Student: The target is an N-acetyltransferase domain-containing protein from Xenorhabdus khoisanae.

Target sequence: MKLTDLYEVTAKNMLKFRRIDSHQDHFFDLINELYNTAFPLHEQRSNQGRLSILGVDNYYLYALIDVDVFIGFIGAWKFEDFFYIEHIAISSSLRGQGYGKRVLDAFCTKHCKVVLEIDPVVDEISSKRLRFYQQCGFVTYEILHHHPSYHPDREPHELVILSYPEQLSELSYQAFKDCLIHQVMKPAYL

Starting minibinder: QKKYDADRDYTEEELEEISAEYKRLVAEINDSDEVDPELYEEAEELEEILVANGYMDNRSKNYID

This is the structural model for those sequences.
Amino acid sequence: MKLTDLYEVTAKNMLKFRRIDSHQDHFFDLINELYNTAFPLHEQRSNQGRLSILGVDNYYLYALIDVDVFIGFIGAWKFEDFFYIEHIAISSSLRGQGYGKRVLDAFCTKHCKVVLEIDPVVDEISSKRLRFYQQCGFVTYEILHHHPSYHPDREPHELVILSYPEQLSELSYQAFKDCLIHQVMKPAYL
Amino acid sequence: QKKYDADRDYTEEELEEISAEYKRLVAEINDSDEVDPELYEEAEELEEILVANGYMDNRSKNYID
């Protein structure tokens, strides 16, 4: 165990990113409770699917900890040219306190190029979400993205791709799609 | 008519029961090898009610603020 891998601390945030690589880690249970209530059902992997990716070398499940307090998690994939945030959530009791921006600032500073997806803008809530990510330095990709379903017999759904610190090129977008289909989504179908 | 729909007024007690039932359905779906389509549809109906009444705000897998 490397000390720096267990405790990643930024100078201003005192946030720690604890990588969880075993379902026996007590933070895994806290992550599960948040996961099951933080996302729409169609964006969720099954429990077996989540266990299947936990040990994959380039998948990072981080418990987010502020001075011994669990505040949320990130599930992300490290690819050759960027990190893809598949799932991120802040504990519902701690939302609205600036943790989201602190977490993204720390993650993006460390990893330099980051890709994620949000729902399309259709109301004030989704509009506010887009503005939040733009204020964190993310830029939208203009082509409509269809994300495969996590559930085998259901249709793809539309998401907006965001990238830090600049808009994806067409080449980078195609690389992202290849990684999504062949690495991220493949375990959901096994 | 269905017991639950998005246009009906719900008491706080009814919304708590819907929230508990939704959590039970999600757990069952996520533990399943093959998801029952009727169970999935029921869960989506409850989700819509909870979102409409402020019990959930989860329209994206990146909800952090």
């Amino acid at each position: 165990m490397k000390l720096t891998d267990l405790y990643e601390v930024t100078a201003k945030n005192m946030l720690k990113f604890r990588r969880i690589d075993s379902h026996q880690d007590h933070f895994f249970d806290l992550i599960n409770e948040l996961y099951n209530t933080a996302f729409p059902l169609h964006e969720q992997r099954s429990n077996q699917g989540r266990l299947s990716i936990l040990g994959v070398d380039n998948y990072y499940l981080y418990a987010l900890i502020d001075v011994d307090v669990f505040i949320g998690f990130i599930g992300a994939w490290k690819f050759e040219d960027f990190f893809y945030i598949e799932h991120i959530a802040i504990s519902s009791s701690l939302r609205g306190q600036g943790y989201g921006k602190r977490v993204l600032d720390a993650f993006c500073t460390k990893h330099c190029k980051v890709v994620l997806e949000i729902d399309p803008v259709v109301d004030e809530i989704s509009s506010k979400r887009l503005r939040f990510y733009q204020q964190c330095g993310f830029v939208t990709y203009e082509i409509l993205h269809h994300h495969p379903s996590y559930h085998p017999d259901r249709e793809p759904h539309e998401l907006v791709i965001l990238s830090y610190p600049e808009q994806l090129s067409e080449l980078s977008y195609q690389a992202f799609k290849d990684c999504l289909i062949h690495q991220v989504m493949k375990p959901a179908y096994l | 008519q269905k017991k639950y729909d998005a246009d009906r007024d719900y008491t706080e007690e009814e919304l708590e029961e819907i929230s508990a039932e939704y959590k039970r359905l999600v757990a069952e779906i996520n533990d399943s090898d093959e998801v029952d389509p009727e169970l999935y549809e029921e869960a989506e109906e409850l989700e819509e009610i909870l979102v409409a009444n402020g019990y959930m705000d989860n329209r994206s897998k990146n909800y952090i603020d």

Tutor: Every structure and outcome here comes from computational prediction, with nothing measured.

Student: What does Tyr40Glu/Tyr63Ile do? Binder Tyr40, in helix 2, touches target Leu41, His42, His151 and Arg154. Tyr63, in the tail loop, meets target Ile88 and Arg95.

Tutor: It is predicted to destabilize the complex greatly. Ile63 adds contacts, and Glu40 forms a salt bridge with target Arg154, but loses His42 and His151 and sits near negatively charged Asp153. Losing the ring may be the cost, though the substitutions aren't separated.

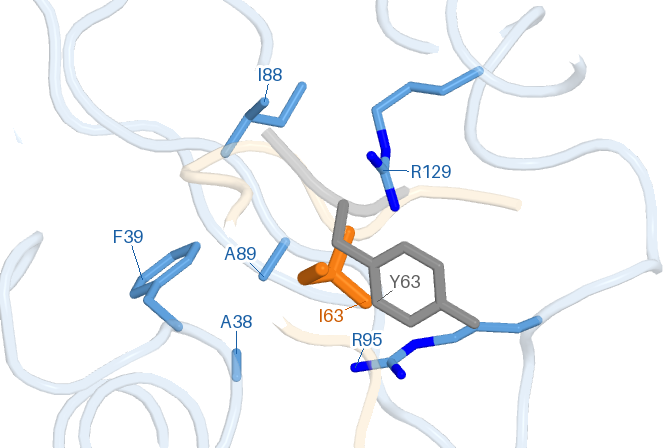
Tyr63Ile near target Ala38, Phe39 and Arg95, with the old side chain gray, the new one orange and target residues blue. The close-ups each come from a single predicted structure, whose polar contacts are dashed; the text counts only contacts that most of the models share.

Student: And Ile29His/Ser60Asn? Ile29, in helix 1, rests against target Leu41, and loop residue Ser60 against Asp119.

Tutor: This is expected to hurt. Both keep their partners, with His29 also reaching target His151 and Asn60 reaching Ile118. The contacts don't explain the loss.

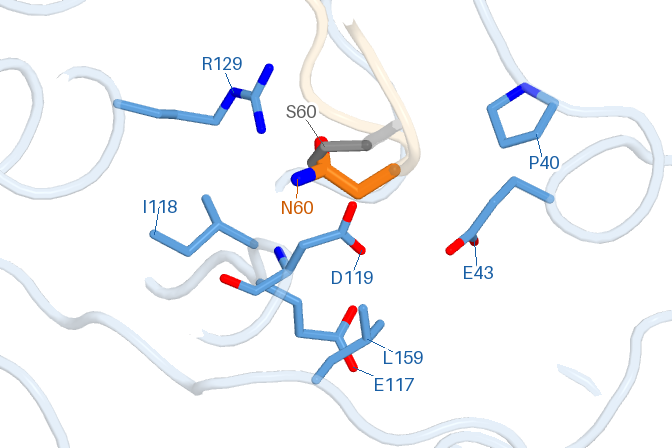
Ser60Asn beside target Ile118 and Asp119.

Student: The binder's terminal Asp65 touches target Phe132. What about Asp65Gln?

Tutor: It is computed to be neutral, so the starting design remains the reference. Gln65 keeps Phe132, touches target Arg129 and hydrogen-bonds to the Lys128 backbone, without evident benefit.

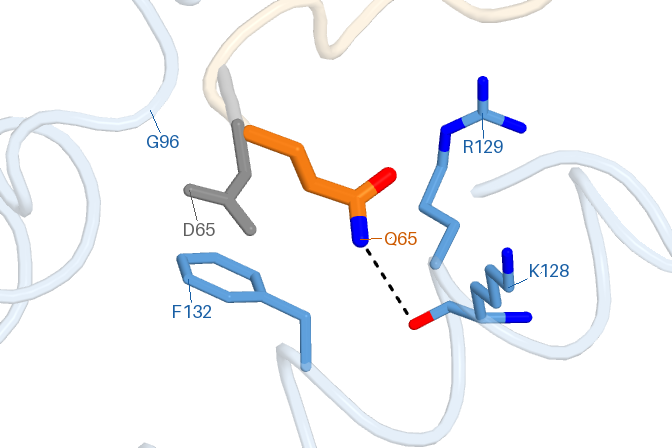
Asp65Gln with target Lys128, Arg129 and Phe132.

Student: Asn58Gly/Asn62Glu is in the same loop. Asn58 grazes target Pro40, while Asn62 touches Ile88 and hydrogen-bonds with Glu117 and Tyr133.

Tutor: Little change is predicted, and the reference stays. Glu62 gains a salt bridge to target Arg129 but gives up Ile88 and Glu117, so gains and losses may cancel.

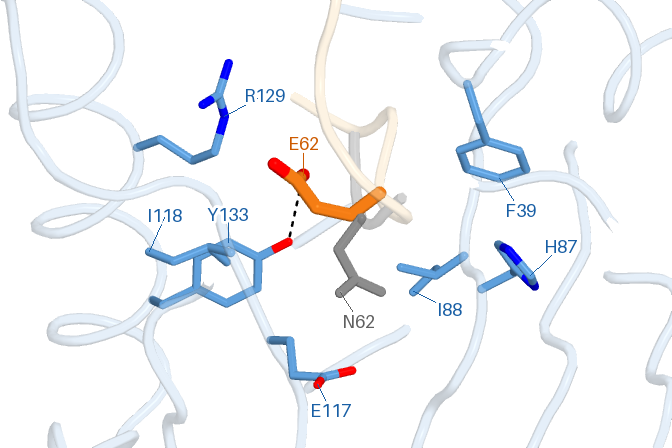
Asn62Glu among target Glu117, Arg129 and Tyr133.

Student: What of Val51Tyr/Asn62Lys? Val51, in helix 2, has no lasting partner, and Asn62 again starts beside target Ile88, Glu117 and Tyr133.

Tutor: The pair is expected to help and becomes the reference. Lys62 forms a salt bridge with target Glu117 and hydrogen-bonds to the backbone of Ile85, Glu86 and Glu117, which plausibly suits its long, positive side chain. Tyr51 bonds to target Asp123, and binder Asn58 now bonds to the Ala38 backbone, so credit can't be assigned.

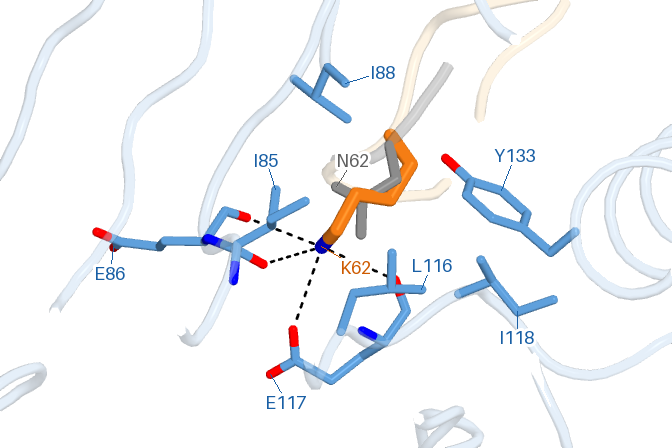
Asn62Lys with target Ile85, Glu86 and Glu117.

Student: How does Tyr63His fare? Tyr63 now touches target Ala38, Phe39, Ala89 and Arg95, and pairs its backbone with Ile88 and Ile90.

Tutor: It is computed to be unfavorable. His63 bonds to target Arg95 and Arg129, but loses Ala38, Phe39, Ala89 and the Ile90 pairing, probably leaving the tail less well seated.

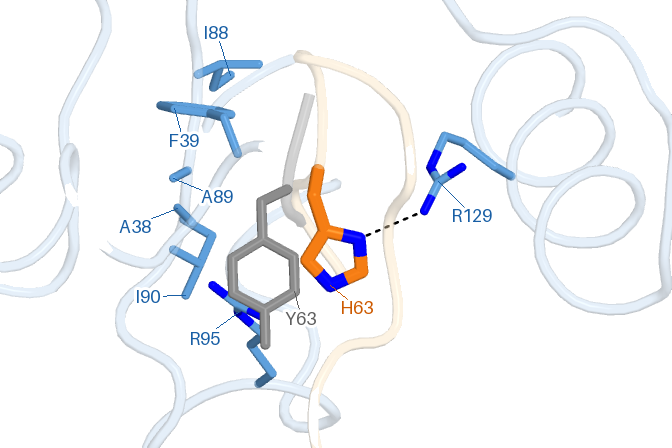
Tyr63His near target Ile90, Arg95 and Arg129.

Student: Tyr40 lies against target Leu41, His151 and Arg154. What happens with Tyr40Ser?

Tutor: That is predicted to destabilize the complex severely. Ser40 only brushes Leu41 and Arg154, and binder Val26 loses Leu41 too. This patch appears to need the ring's broad surface, which Glu40 also lacked.

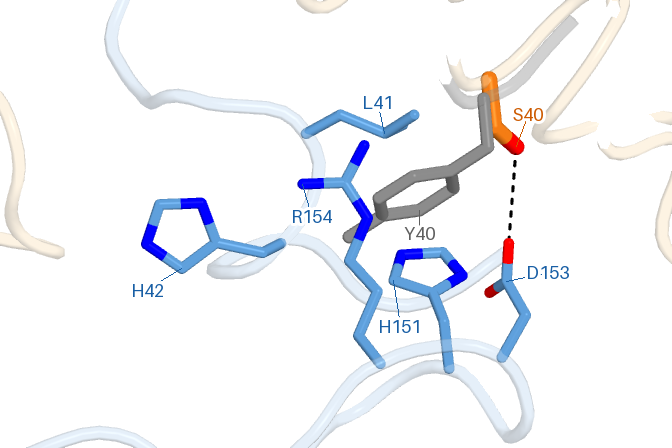
Tyr40Ser facing target Leu41, His151 and Arg154.

Student: And Ser60Gly/Tyr63Asn? Ser60 touches target Ile118 and Asp119, and Tyr63 lies among Ala38, Phe39, Ala89 and Arg95, backbone-paired with Ile88 and Ile90.

Tutor: This step is predicted to stabilize the complex and is carried forward. Unlike histidine, Asn63 keeps both backbone pairings, and it hydrogen-bonds to target Arg95 and the Ala38 backbone. Gly60 makes only glancing contact but may let the loop bend more easily. Either could be responsible.

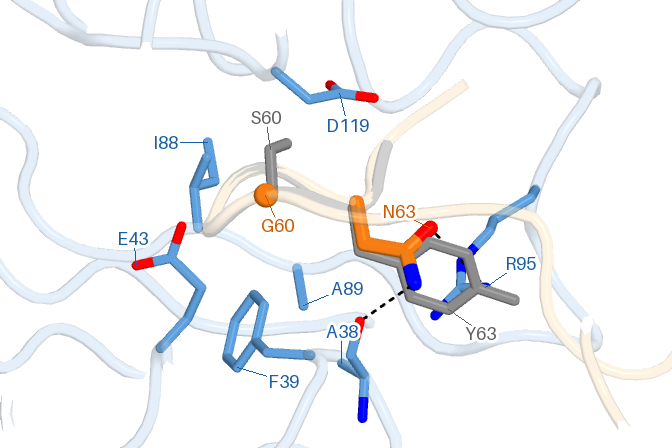
Ser60Gly/Tyr63Asn with target Ala38, Arg95 and Asp119.

Student: What about Asn30Ala/Asn58Pro? Asn30, in helix 1, bonds to target Asn36, Gln44 and Asn47 and touches Ser46. Asn58 bonds to the Ala38 backbone.

Tutor: It is expected to hurt. Ala30 keeps only the backbone bond with Asn47, and Pro58 touches target Ile125 instead of Ala38. Neither side chain can hydrogen-bond, which probably matters.

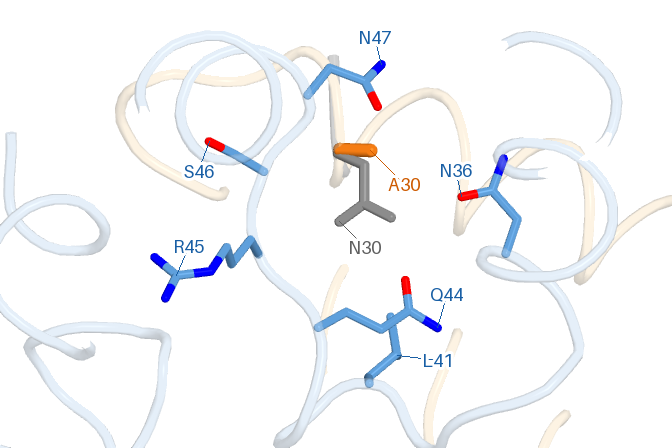
Asn30Ala near target Asn36, Gln44 and Asn47.

Student: Asp31Phe/Asn58His? Asp31, in helix 1, hydrogen-bonds to target Asn47, and Asn58 to Ala38.

Tutor: The result is computed to be strongly unfavorable. Phe31 touches Asn47 without bonding, and His58 trades Ala38 for target Arg129. Either lost hydrogen bond could contribute.

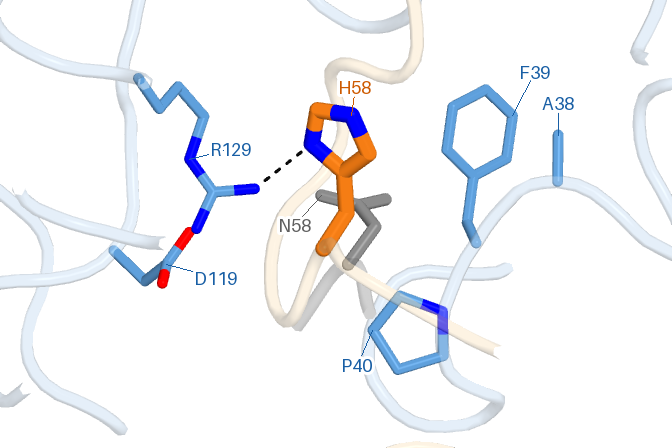
Asn58His with target Ala38 and Arg129.

Student: What does Asn58Asp do alone, given that bond to the target's Ala38 backbone?

Tutor: It is predicted to destabilize the complex. Asp58 still touches Ala38, but the bond disappears, and binder Asp57 and Arg59 lose contacts too. Aspartate cannot donate a hydrogen bond to a backbone carbonyl, the likely reason. Glycine was tolerated earlier, but alongside another substitution and before this bond had formed.

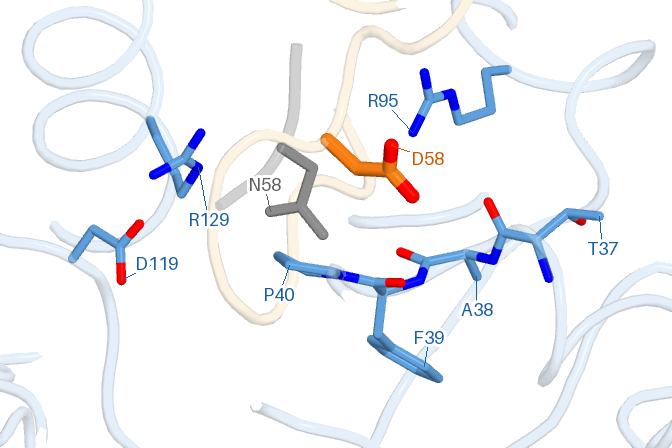
Asn58Asp beside target Ala38 and Phe39.

Student: And Asn30Gln/Ile64Val? Asn30 meets target Asn36, Gln44, Ser46 and Asn47. Ile64, in the tail, nestles among Ile88, Ala89, Ile90, Gly100, Leu104, Phe132 and Tyr133.

Tutor: This is expected to hurt. The shorter Val64 no longer reaches Ala89, Leu104 or Tyr133, probably underfilling a hydrophobic pocket. Gln30 gains target Leu41 and Arg45 but loses Asn36 and Ser46, so it may share the blame.

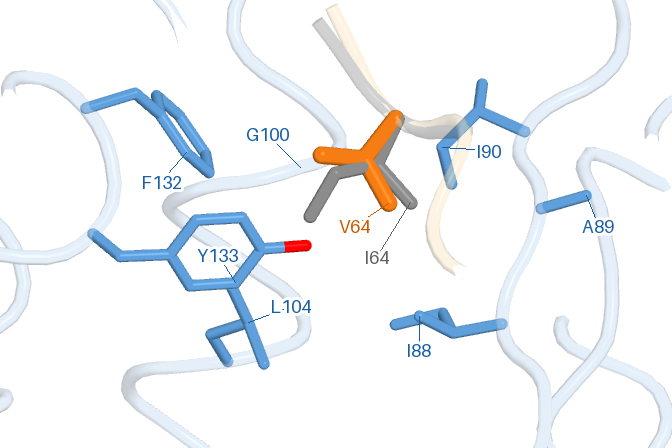
Ile64Val among target Ile88, Leu104, Phe132 and Tyr133.

Student: What of Lys61Leu/Lys62Arg? Both loop lysines form salt bridges with target Glu117. Lys61 also bonds to Tyr84, Ile88, His147 and Tyr150, and Lys62 to the backbone around Glu86.

Tutor: It is computed to be unfavorable. Leu61 merely touches target His87 and Leu116, while Arg62 turns to Glu43 and Arg129. The polar network around Glu117 is gone, suggesting that positive charge helps only when well placed.

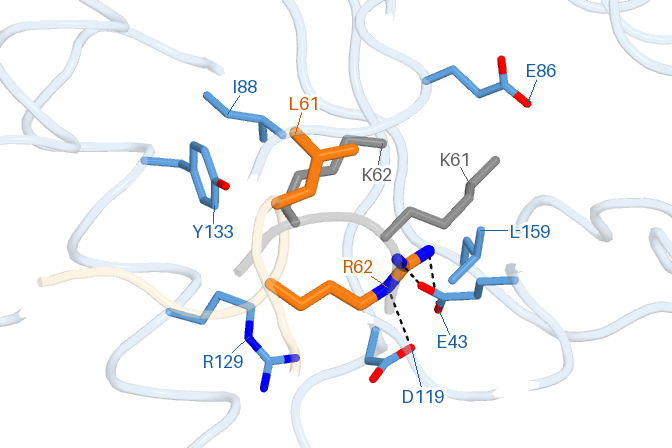
Lys61Leu/Lys62Arg near target Glu43, Glu86 and Arg129.

Student: Tyr22, in helix 1, only skims target Phe39, Pro40 and Leu41. How does Tyr22Arg do?

Tutor: It is predicted to stabilize the complex and joins the reference. Arg22 hydrogen-bonds to the backbone of target Asn36 and Phe39. Its long reach and donor-rich tip probably suit the carbonyls there.

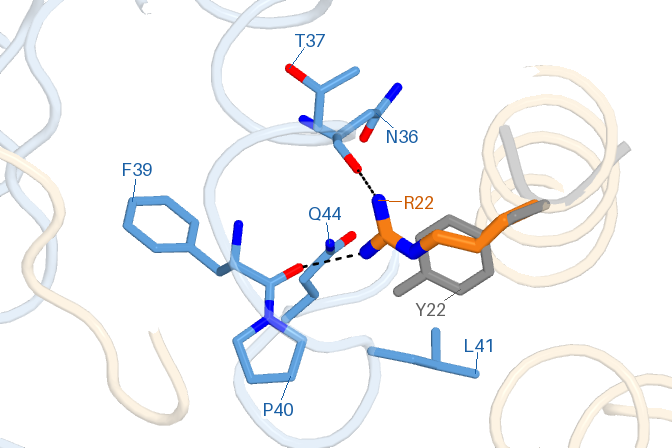
Tyr22Arg with target Asn36 and Phe39.

Student: And Arg22Lys/Arg59Lys? Arg22 holds those backbone bonds, and loop residue Arg59 rests on target Asp119.

Tutor: The pair is expected to hurt. Lys59 keeps Asp119, but Lys22 finds no stable partner. That points tentatively to position 22 needing arginine's shape beyond its charge.

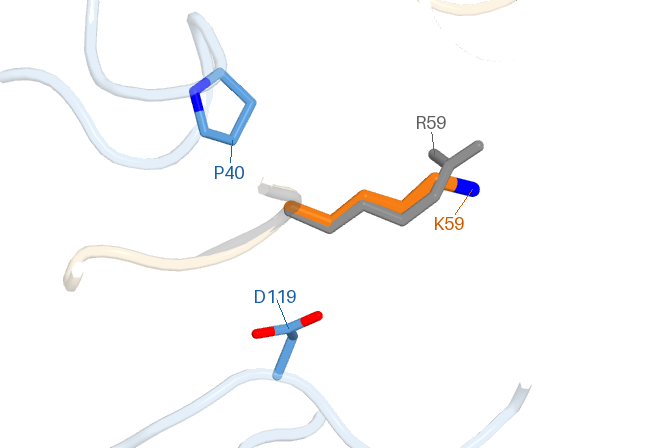
Arg59Lys near target Pro40 and Asp119.

Student: What about Arg22Tyr/Asn58Tyr? Arg22 bonds to the target's backbone at Asn36 and Phe39, and Asn58 at Ala38.

Tutor: It is computed to be very unfavorable. Tyr22 returns to glancing contact, undoing the earlier gain. Tyr58 bonds to the target's Thr37 backbone and touches Ala38, Phe39 and Pro40, which evidently doesn't compensate and may add to the loss.

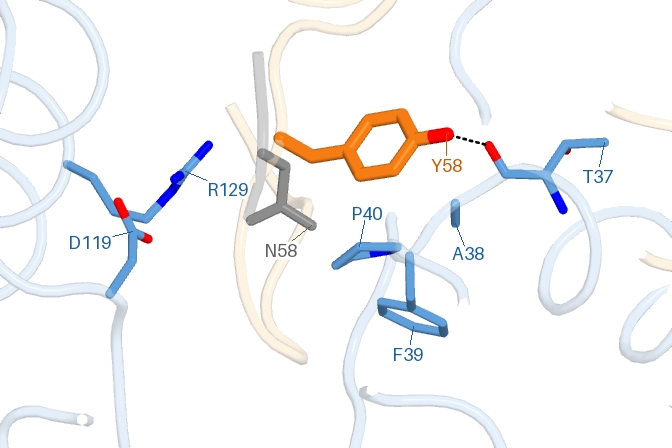
Asn58Tyr beside target Thr37, Ala38, Phe39 and Pro40.

Student: Which design is best overall?

Tutor: The one carrying Tyr22Arg/Val51Tyr/Ser60Gly/Asn62Lys/Tyr63Asn. It is predicted to bind far better than the start, with a confidently modelled interface, although Tyr51 keeps no steady contact there.

Final sequence: QKKYDADRDYTEEELEEISAERKRLVAEINDSDEVDPELYEEAEELEEILYANGYMDNRGKKNID

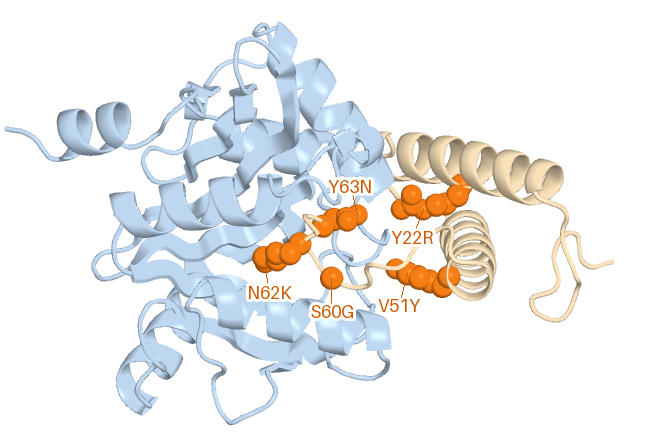
The whole final complex, with the target pale blue, the binder pale orange and the changed side chains as orange spheres.

Student: So what does this target want from a binder?

Tutor: On the helices, the predictions favor a broad ring at binder position 40 against target Leu41, His151 and Arg154, and arginine at 22 to reach the Asn36 and Phe39 backbone. In the tail, they favor asparagine's amide at 58 for target Ala38.

Evidence from paired substitutions also favors lysines at 61 and 62 around target Glu117, Gly60 with Asn63 for a tail that pairs with Ile88 and Ile90, and isoleucine at 64 to fill the hydrophobic pocket. It likewise supports keeping the polar Asn30 and Asp31 beside target Asn47.

The predictions disfavor shrinking Tyr40, placing aspartate at 58 or histidine at 63, and assuming that similar charge or extra contacts can replace a well-placed hydrogen bond.